Swapping residues in a minibinder against an NtrC family response regulator

The target was a DNA-binding NtrC family response regulator from Acidobacteriaceae, possibly just one domain of it.

Target sequence: MPEMIKTGLLLVDDDDDLRETLRLILEHGGFEVLSAGNVNDALKLIGANIFDVLVSDLHVPNDGDGLTVVSGVRHSNPKAVTVIFSAHPEMKAAAAAILAQTDEVFVSHRPS

Starting binder: MLSEEEFEKALKKGGKLLFKEGPYEFYVDFSVPPDVEDSEETRERRKKLFRKVIRIIEKALELAEQ

A model of the two together, with the target as the first chain:
């Protein structure tokens, strides 16, 4: 029988070492983690599973690939929590791309 | 960390949030489409998931930079 007490999490990141580190820490946090290194593999997992949480890099590996995965997960589970992250100096460009795709976003940080 | 007040403001804007924590930027969507029923219990569950996941990612990214 499927394990129903753990929250299903899809992790998408094309950096193999970071992805494995994130997977291990997220599993220790109590999540059942499946991971993918690209959009196509992520979409296959979405087709076969229901996820409560998505964690994705914005670039996997192309600009906007993370947003494609968000759309797939939320279509499959409208109540999923989706997290896109970026740890690179081009943050302002990534933030601008996200804001251009949605009309209603609360911004909690100060302008840089 | 995002305060309870900031979280409630994000909920009023539909549950979509863009914020910075250290050198990292996060875009988080914990909204629910308007035609899908949502309850206080499930909203609190998503809030707890969001906070837990952000803390874990921040820790993992910090460790990867050491």
């Amino acid at each position: 029988m499927p394990e129903m007490i753990k929250t299903g999490l899809l992790l998408v990141d094309d950096d193999d070492d970071l992805r494995e580190t994130l997977r291990l820490i997220l599993e220790h946090g109590g999540f059942e983690v499946l991971s993918a290194g690209n959009v196509n593999d992520a979409l296959k997992l979405i087709g076969a599973n229901i996820f409560d949480v998505l964690v994705s890099d914005l670039h996997v590996p192309n600009d906007g690939d993370g947003l494609t995965v968000v759309s797939g997960v939320r279509h499959s589970n409208p109540k999923a929590v989706t997290v896109i992250f970026s740890a690179h100096p081009e943050m302002k460009a990534a933030a601008a791309a996200i804001l251009a795709q949605t009309d209603e976003v609360f911004v909690s940080h100060r302008p840089s | 960390m995002l305060s309870e007040e900031e979280f409630e403001k994000a909920l009023k804007k539909g549950g979509k949030l863009l914020f910075k924590e250290g050198p990292y930027e996060f875009y988080v969507d914990f909204s629910v489409p308007p035609d899908v029923e949502d309850s206080e219990e499930t909203r609190e569950r998503r809030k707890k998931l969001f906070r837990k996941v952000i803390r874990i990612i921040e820790k993992a990214l910090e460790l990867a930079e050491q």

All the structures here, and the effects of every sequence change, were computed rather than measured.

Trial 1 swapped E to R at position 25 and Y to R at position 27, in the binder's second strand. Their backbones paired with target S86 and I84, and Y27 also lay against I84 and I98. Predicted engagement of the target waned, so the starting binder remained the reference. Both pairings survived, but the arginines touched target A96 and L99 instead. A charged side chain probably covered the hydrophobic I84 and I98 patch less well than a ring.

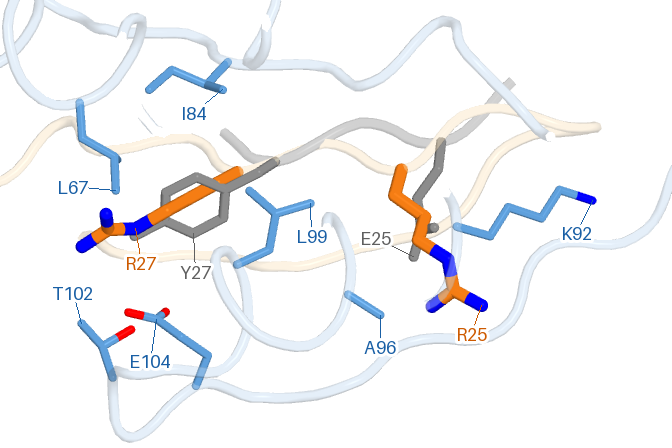
Y to R at 27 and E to R at 25 near target I84, A96 and L99, with old side chains gray, new ones orange and target residues blue. Only one of the repeated predictions is pictured each time, with dashes for its possible hydrogen bonds; the discussion ignores those that don't recur across predictions.

Trial 2 changed the first strand: L to Y at position 17, which touched target F106, and K to M at position 20, which had no steady partner. With these in place, the binder matched the reference in the prediction, and neither was kept. Y17 retained F106 and added E104, while M20 only grazed S108. Either large side chain seemed acceptable beside F106.

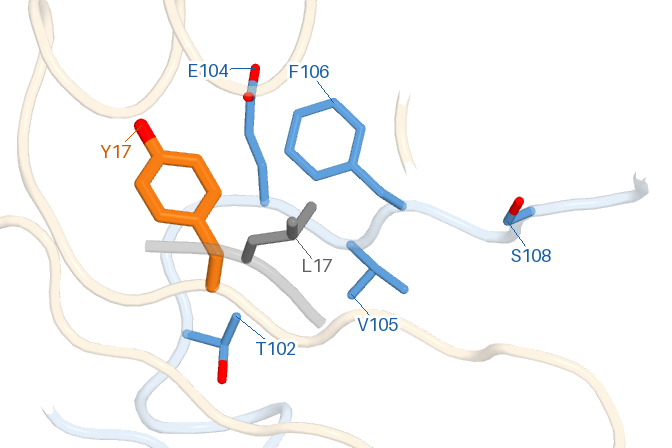
L to Y at 17, with target E104, V105 and F106.

Trial 3 tried Y to E at position 24, which rested on target A87, and E to D at loop position 37, whose backbone bonded to target K79. Modelled binding dropped. D37 kept its bond, but E24 hardly reached S86 or A87, making the missing ring the likelier cause.

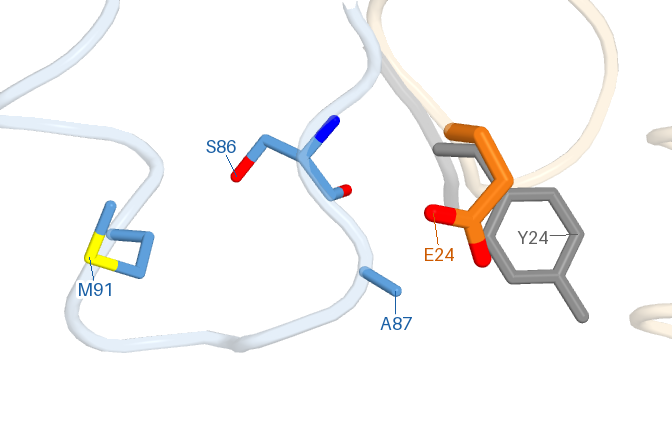
Y to E at 24, with target S86, A87 and M91.

Trial 4 combined L to F at position 18 with R to E at position 45 in the second helix. Binder L18 touched target A95 and L99 and paired its backbone with F106 and S108, whereas R45 only brushed T7 and D52. Predicted binding was preserved, and the reference stood. F18 lost the pairing but still touched L99, so staying hydrophobic may have been enough.

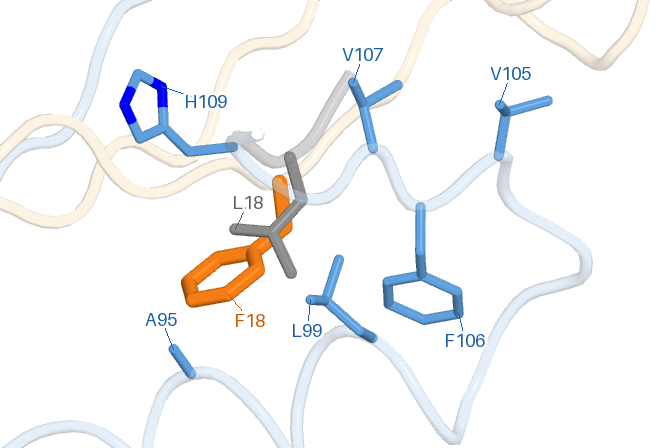
L to F at 18, with target A95, L99 and F106.

Trial 5 made three swaps: D to E at position 29, P to E at position 33 and T to I at position 42. D29 ended the second strand, salt-bridging target R74 and pairing with T82. P33 sat on target P78, and T42 grazed K79. Predicted engagement fell sharply. No reliable pose emerged, so the contacts could not say which swap was responsible.

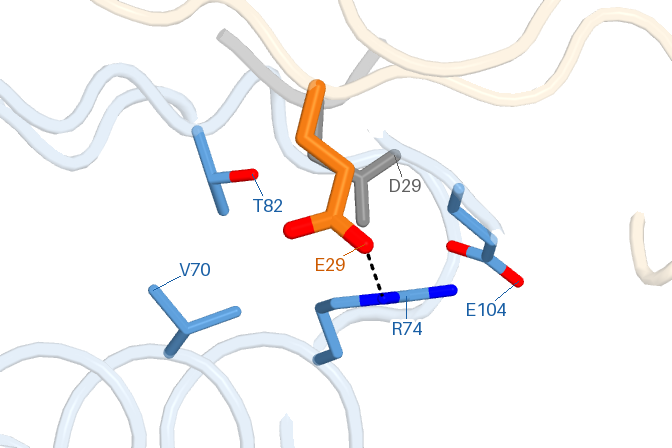
D to E at 29, with target R74 and T82.

Trial 6 swapped K to M at position 16, backbone-paired with target F106, and L to I at position 49, a helix residue against target T7 and F31. The variant was predicted to underperform the reference. M16 kept its pairing and reached L99, which binder L18 lost, while I49 traded T7 for target V53 and V81. These shifts did not clearly explain the decline.

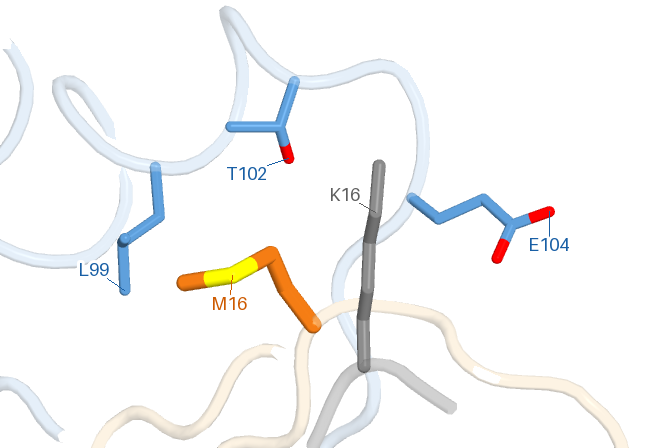
K to M at 16, with target L99, T102 and E104.

Trial 7 tried E to V at position 25, E to K at position 37 and I to H at position 54. The first two bonded through their backbones to target S86 and K79, and I54, in the second helix, touched V83. Modelled binding rose, and this became the reference. Both bonds held, V25 settled against target M91, and H54 had no steady contact. Valine favors strands and plausibly suited the methionine, though no swap was tested alone.

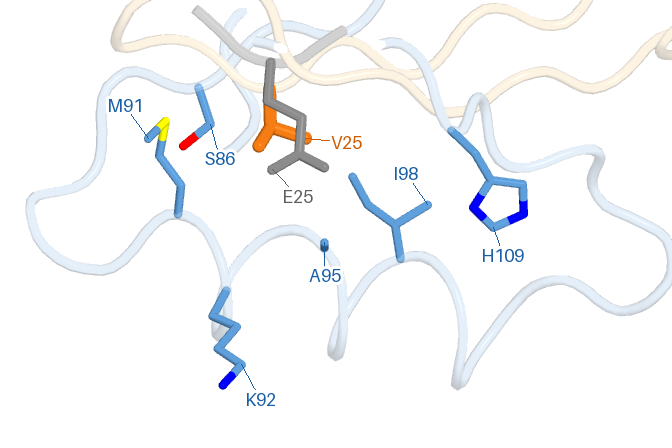
E to V at 25, with target S86, M91 and A95.

Trial 8 swapped E to A at position 6, L to E at position 18 and T to V at position 42. From the first helix, E6 contacted target F106, S108 and R110. Binder L18 now nestled among A95, I98, L99 and V107, and T42 still grazed K79. Predicted binding was severely impaired. The pose moved, and none of the new residues held a contact. Putting a carboxylate in a hydrophobic pocket was probably costly, as was losing the E6 salt bridge to R110.

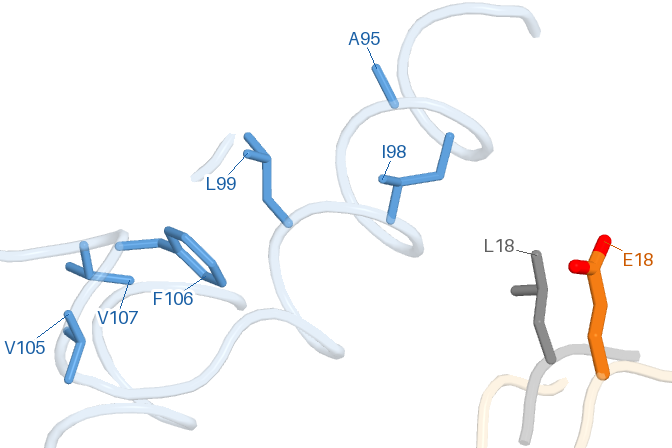
L to E at 18, with target A95, I98, L99 and V107.

Trial 9 paired D to Y at position 29, the partner of target R74, with L to F at position 61, a helix residue touching target L18 and F85. Computed engagement weakened greatly. Y29 kept only the backbone pairing with T82, and F61 lost both neighbors. The vanished R74 interactions were a likely cause, though the bulk of F61 may have contributed.

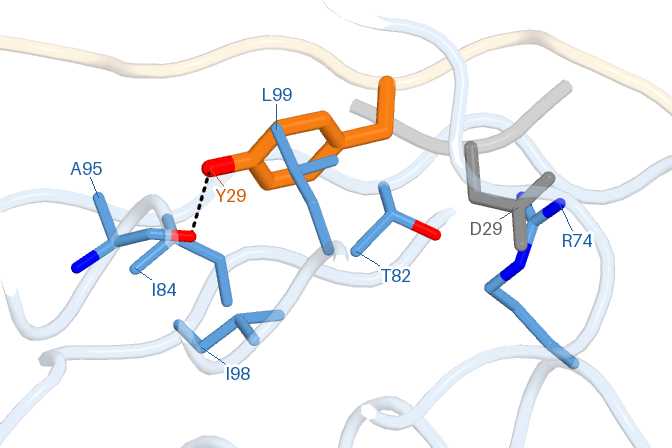
D to Y at 29, with target R74, T82 and I84.

Trial 10 swapped V to A at position 28, on target V83, and F to P at position 30, a loop residue that began on V81. With these in place, the prediction fell far below the reference. A28 merely skimmed T82, and P30 had no stable partner. Both swaps removed hydrophobic bulk, and proline may also have distorted the strand's exit.

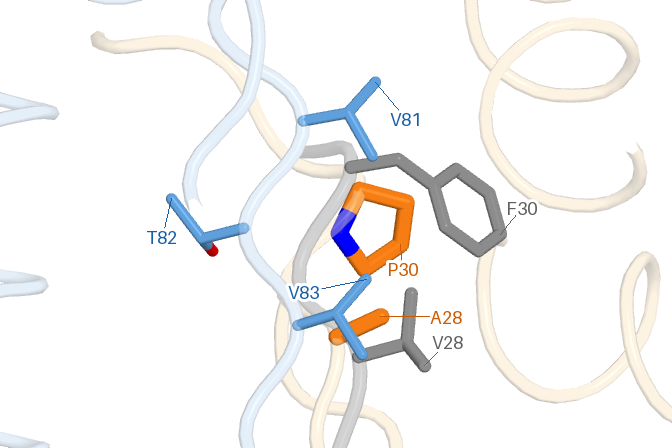
V to A at 28 and F to P at 30, with target V81, T82 and V83.

Trial 11 tried D to V at position 29, beside target R74, and P to M at position 33, on target P78. Modelled binding dropped steeply. The binder repositioned, leaving M33 against R74 and V29 in only glancing contact. Valine could not replace the salt bridge, which may have helped fix the pose.

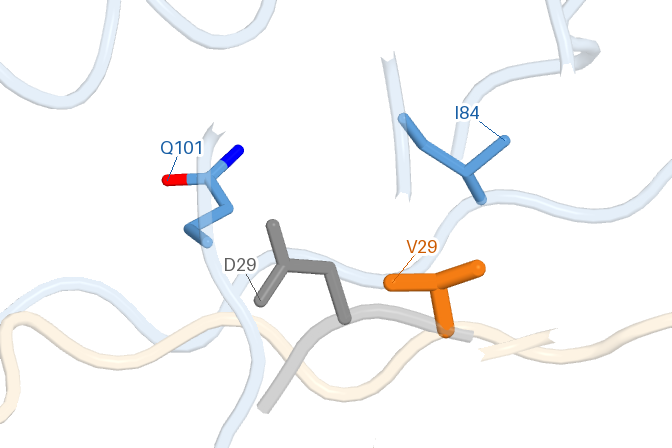
D to V at 29 near target I84 and Q101, with the old binder laid onto the new pose.

Trial 12 swapped F to L at position 26 in the second strand and F to W at position 50 in the second helix, which touched target F85 and V83 respectively. Predicted binding was impaired. Each kept its partner, but binder Y27 lost target L67 and its packing on I84. Resizing these residues may have disturbed the strand's seating.

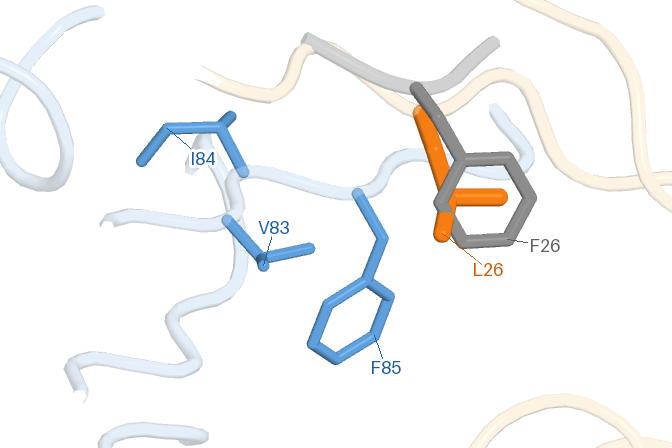
F to L at 26, with target V83, I84 and F85.

Trial 13 swapped K to E at position 9, L to R at position 18 and V to A at position 28. These had touched target F106, the pocket around I98, and V83 respectively. Predicted engagement waned. E9 and R18 made no lasting contacts, and A28 scarcely reached V83. Three packing contacts faded together, so blame could not be assigned.

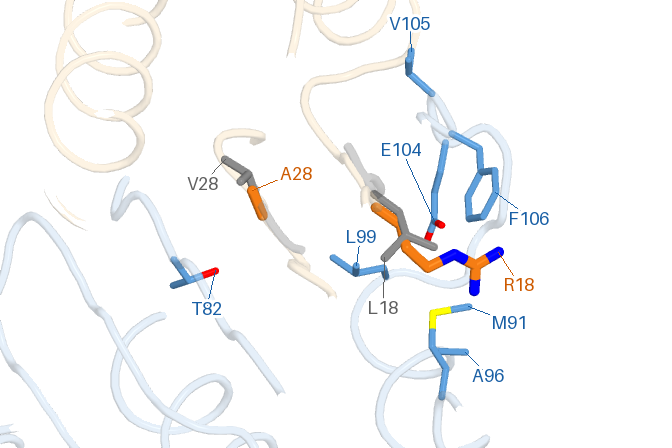
L to R at 18 and V to A at 28, with target T82, L99 and F106.

Trial 14 changed the second helix: T to S at position 42, which grazed target K79, and I to L at position 56, which touched I25 and L26. The variant was predicted to outperform the reference and replaced it. S42 behaved like the threonine, while L56 extended to target G29 and F31, and binder K59 gained I25. Leucine's shape and helix preference offered the likelier explanation, although it was not isolated.

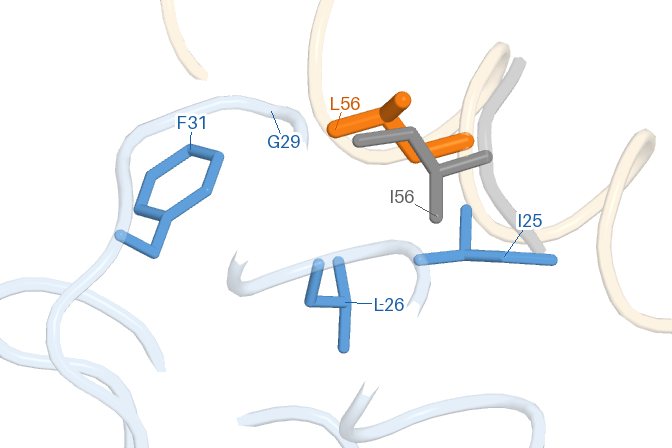
I to L at 56, with target I25, L26, G29 and F31.

Trial 15 tried L to R at position 18, in the target's I98 pocket, and L to I at position 49, against target F31 and V53. Modelled binding dropped. R18 only brushed L99 and D103, I49 exchanged F31 for V81, and binder E6 and K9 left F106. Again a charge seemed ill suited to the pocket, though isoleucine at 49 had also accompanied an earlier decline.

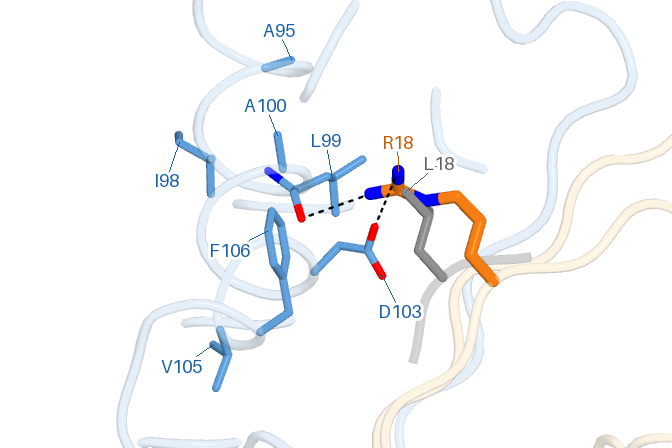
L to R at 18, with target I98, L99 and D103.

Trial 16 swapped Y to L at position 27, V to P at position 32 and A to L at position 64. Y27 spanned target L67, I84, I98, T102 and V105, V32 touched K79, and A64 skimmed target L18. Predicted binding was impaired. L64 gained packing on target L18 and T21, but P32 left K79 and L27 retained only its backbone pairing. Leucine probably could not fill the space the ring had.

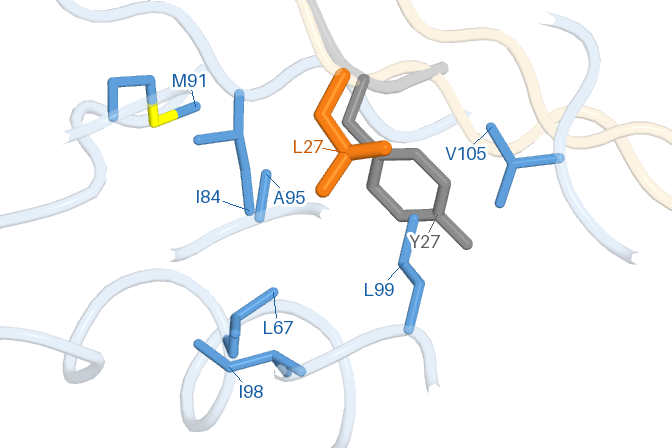
Y to L at 27, with target L67, I84, I98 and V105.

Trial 17 swapped F to V at position 19, a first-strand residue grazing target S108, and I to V at position 57, a helix residue on L22 and V55. Computed engagement declined. V57 kept both partners and V19 remained marginal, yet binder K9 and A10 lost F106. The smaller side chains may have loosened the binder's own core.

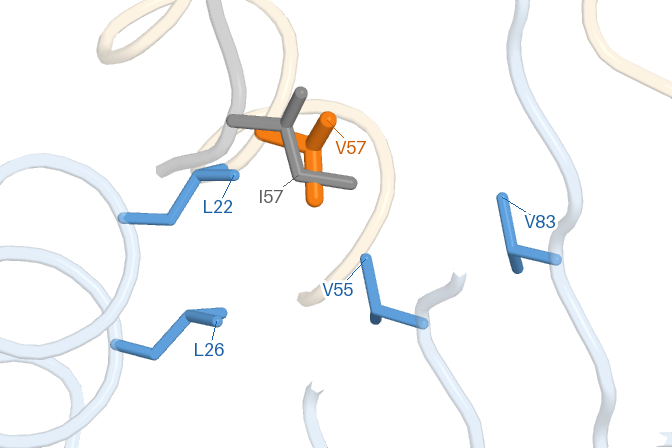
I to V at 57, with target L22, L26 and V55.

Trial 18 combined D to I at position 29, opposite target R74, with A to S at position 60, a helix residue on L22. The variant was predicted to trail the reference badly. S60 stayed on L22, and I29 still touched R74 and paired with T82, but the salt bridge and backbone bond to R74 were gone. Packing alone apparently could not stand in for aspartate.

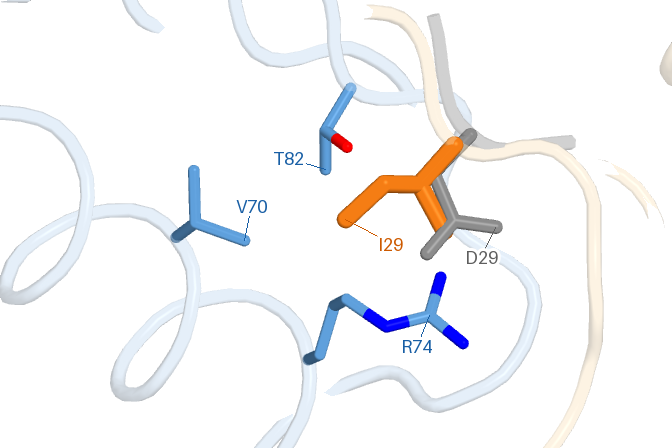
D to I at 29, with target V70, R74 and T82.

Trial 19 tried K to L at position 16, which touched target V105 and paired with F106, and Y to V at position 24, on A87. Modelled binding plunged. L16 lost its contacts, V24 moved to F85, and binder P23 no longer paired with target H88. Both strands seemed to lose some grip.

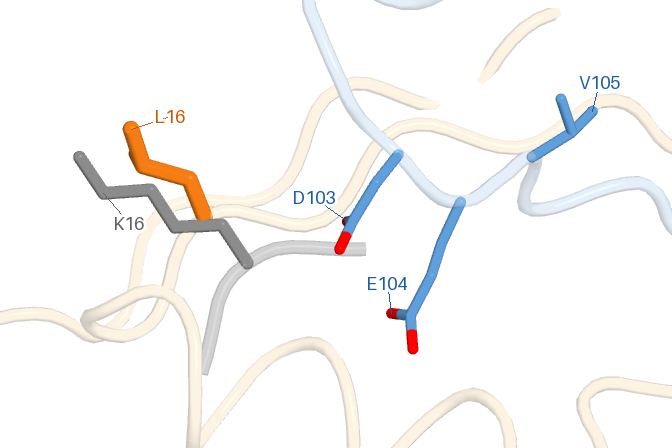
K to L at 16, with target D103, E104 and V105.

The best design came from trial 14, with predicted binding far better than at the start. It carried V25, K37, S42, H54 and L56.

Final binder: MLSEEEFEKALKKGGKLLFKEGPYVFYVDFSVPPDVKDSEESRERRKKLFRKVHRLIEKALELAEQ

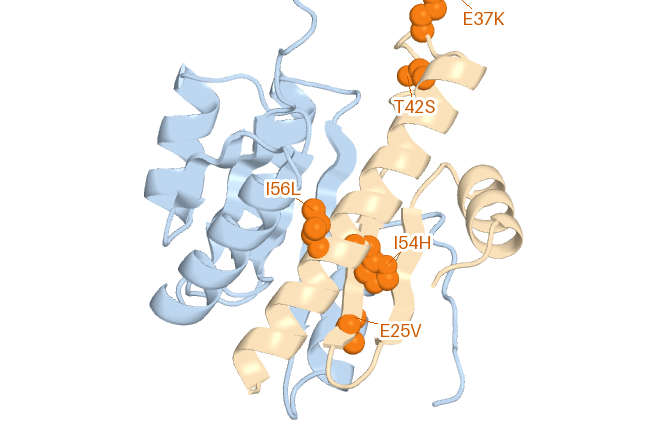
The final complex, target pale blue and binder pale orange, with side chains that differ from the start as orange spheres.

The predictions favored two paired binder strands, with positions 16 and 18 along target F106 to S108, and 25, 27 and 29 along S86 to T82. On those strands they favored tyrosines at 24 and 27, a hydrophobic residue at 18, valines at 25 and 28, and aspartate at 29 facing target R74. Every variant replacing that aspartate fared far worse, even with glutamate, though each carried other swaps. The first helix covered target F106, while the second favored hydrophobic side chains at 49, 56 and 57 against target L22, I25, L26 and F31. The models argued against a charge at 18, replacing either tyrosine or K16, isoleucine at 49, and shrinking the hydrophobic residues at 26, 28 or 57, with the caution that swaps were always judged in combination.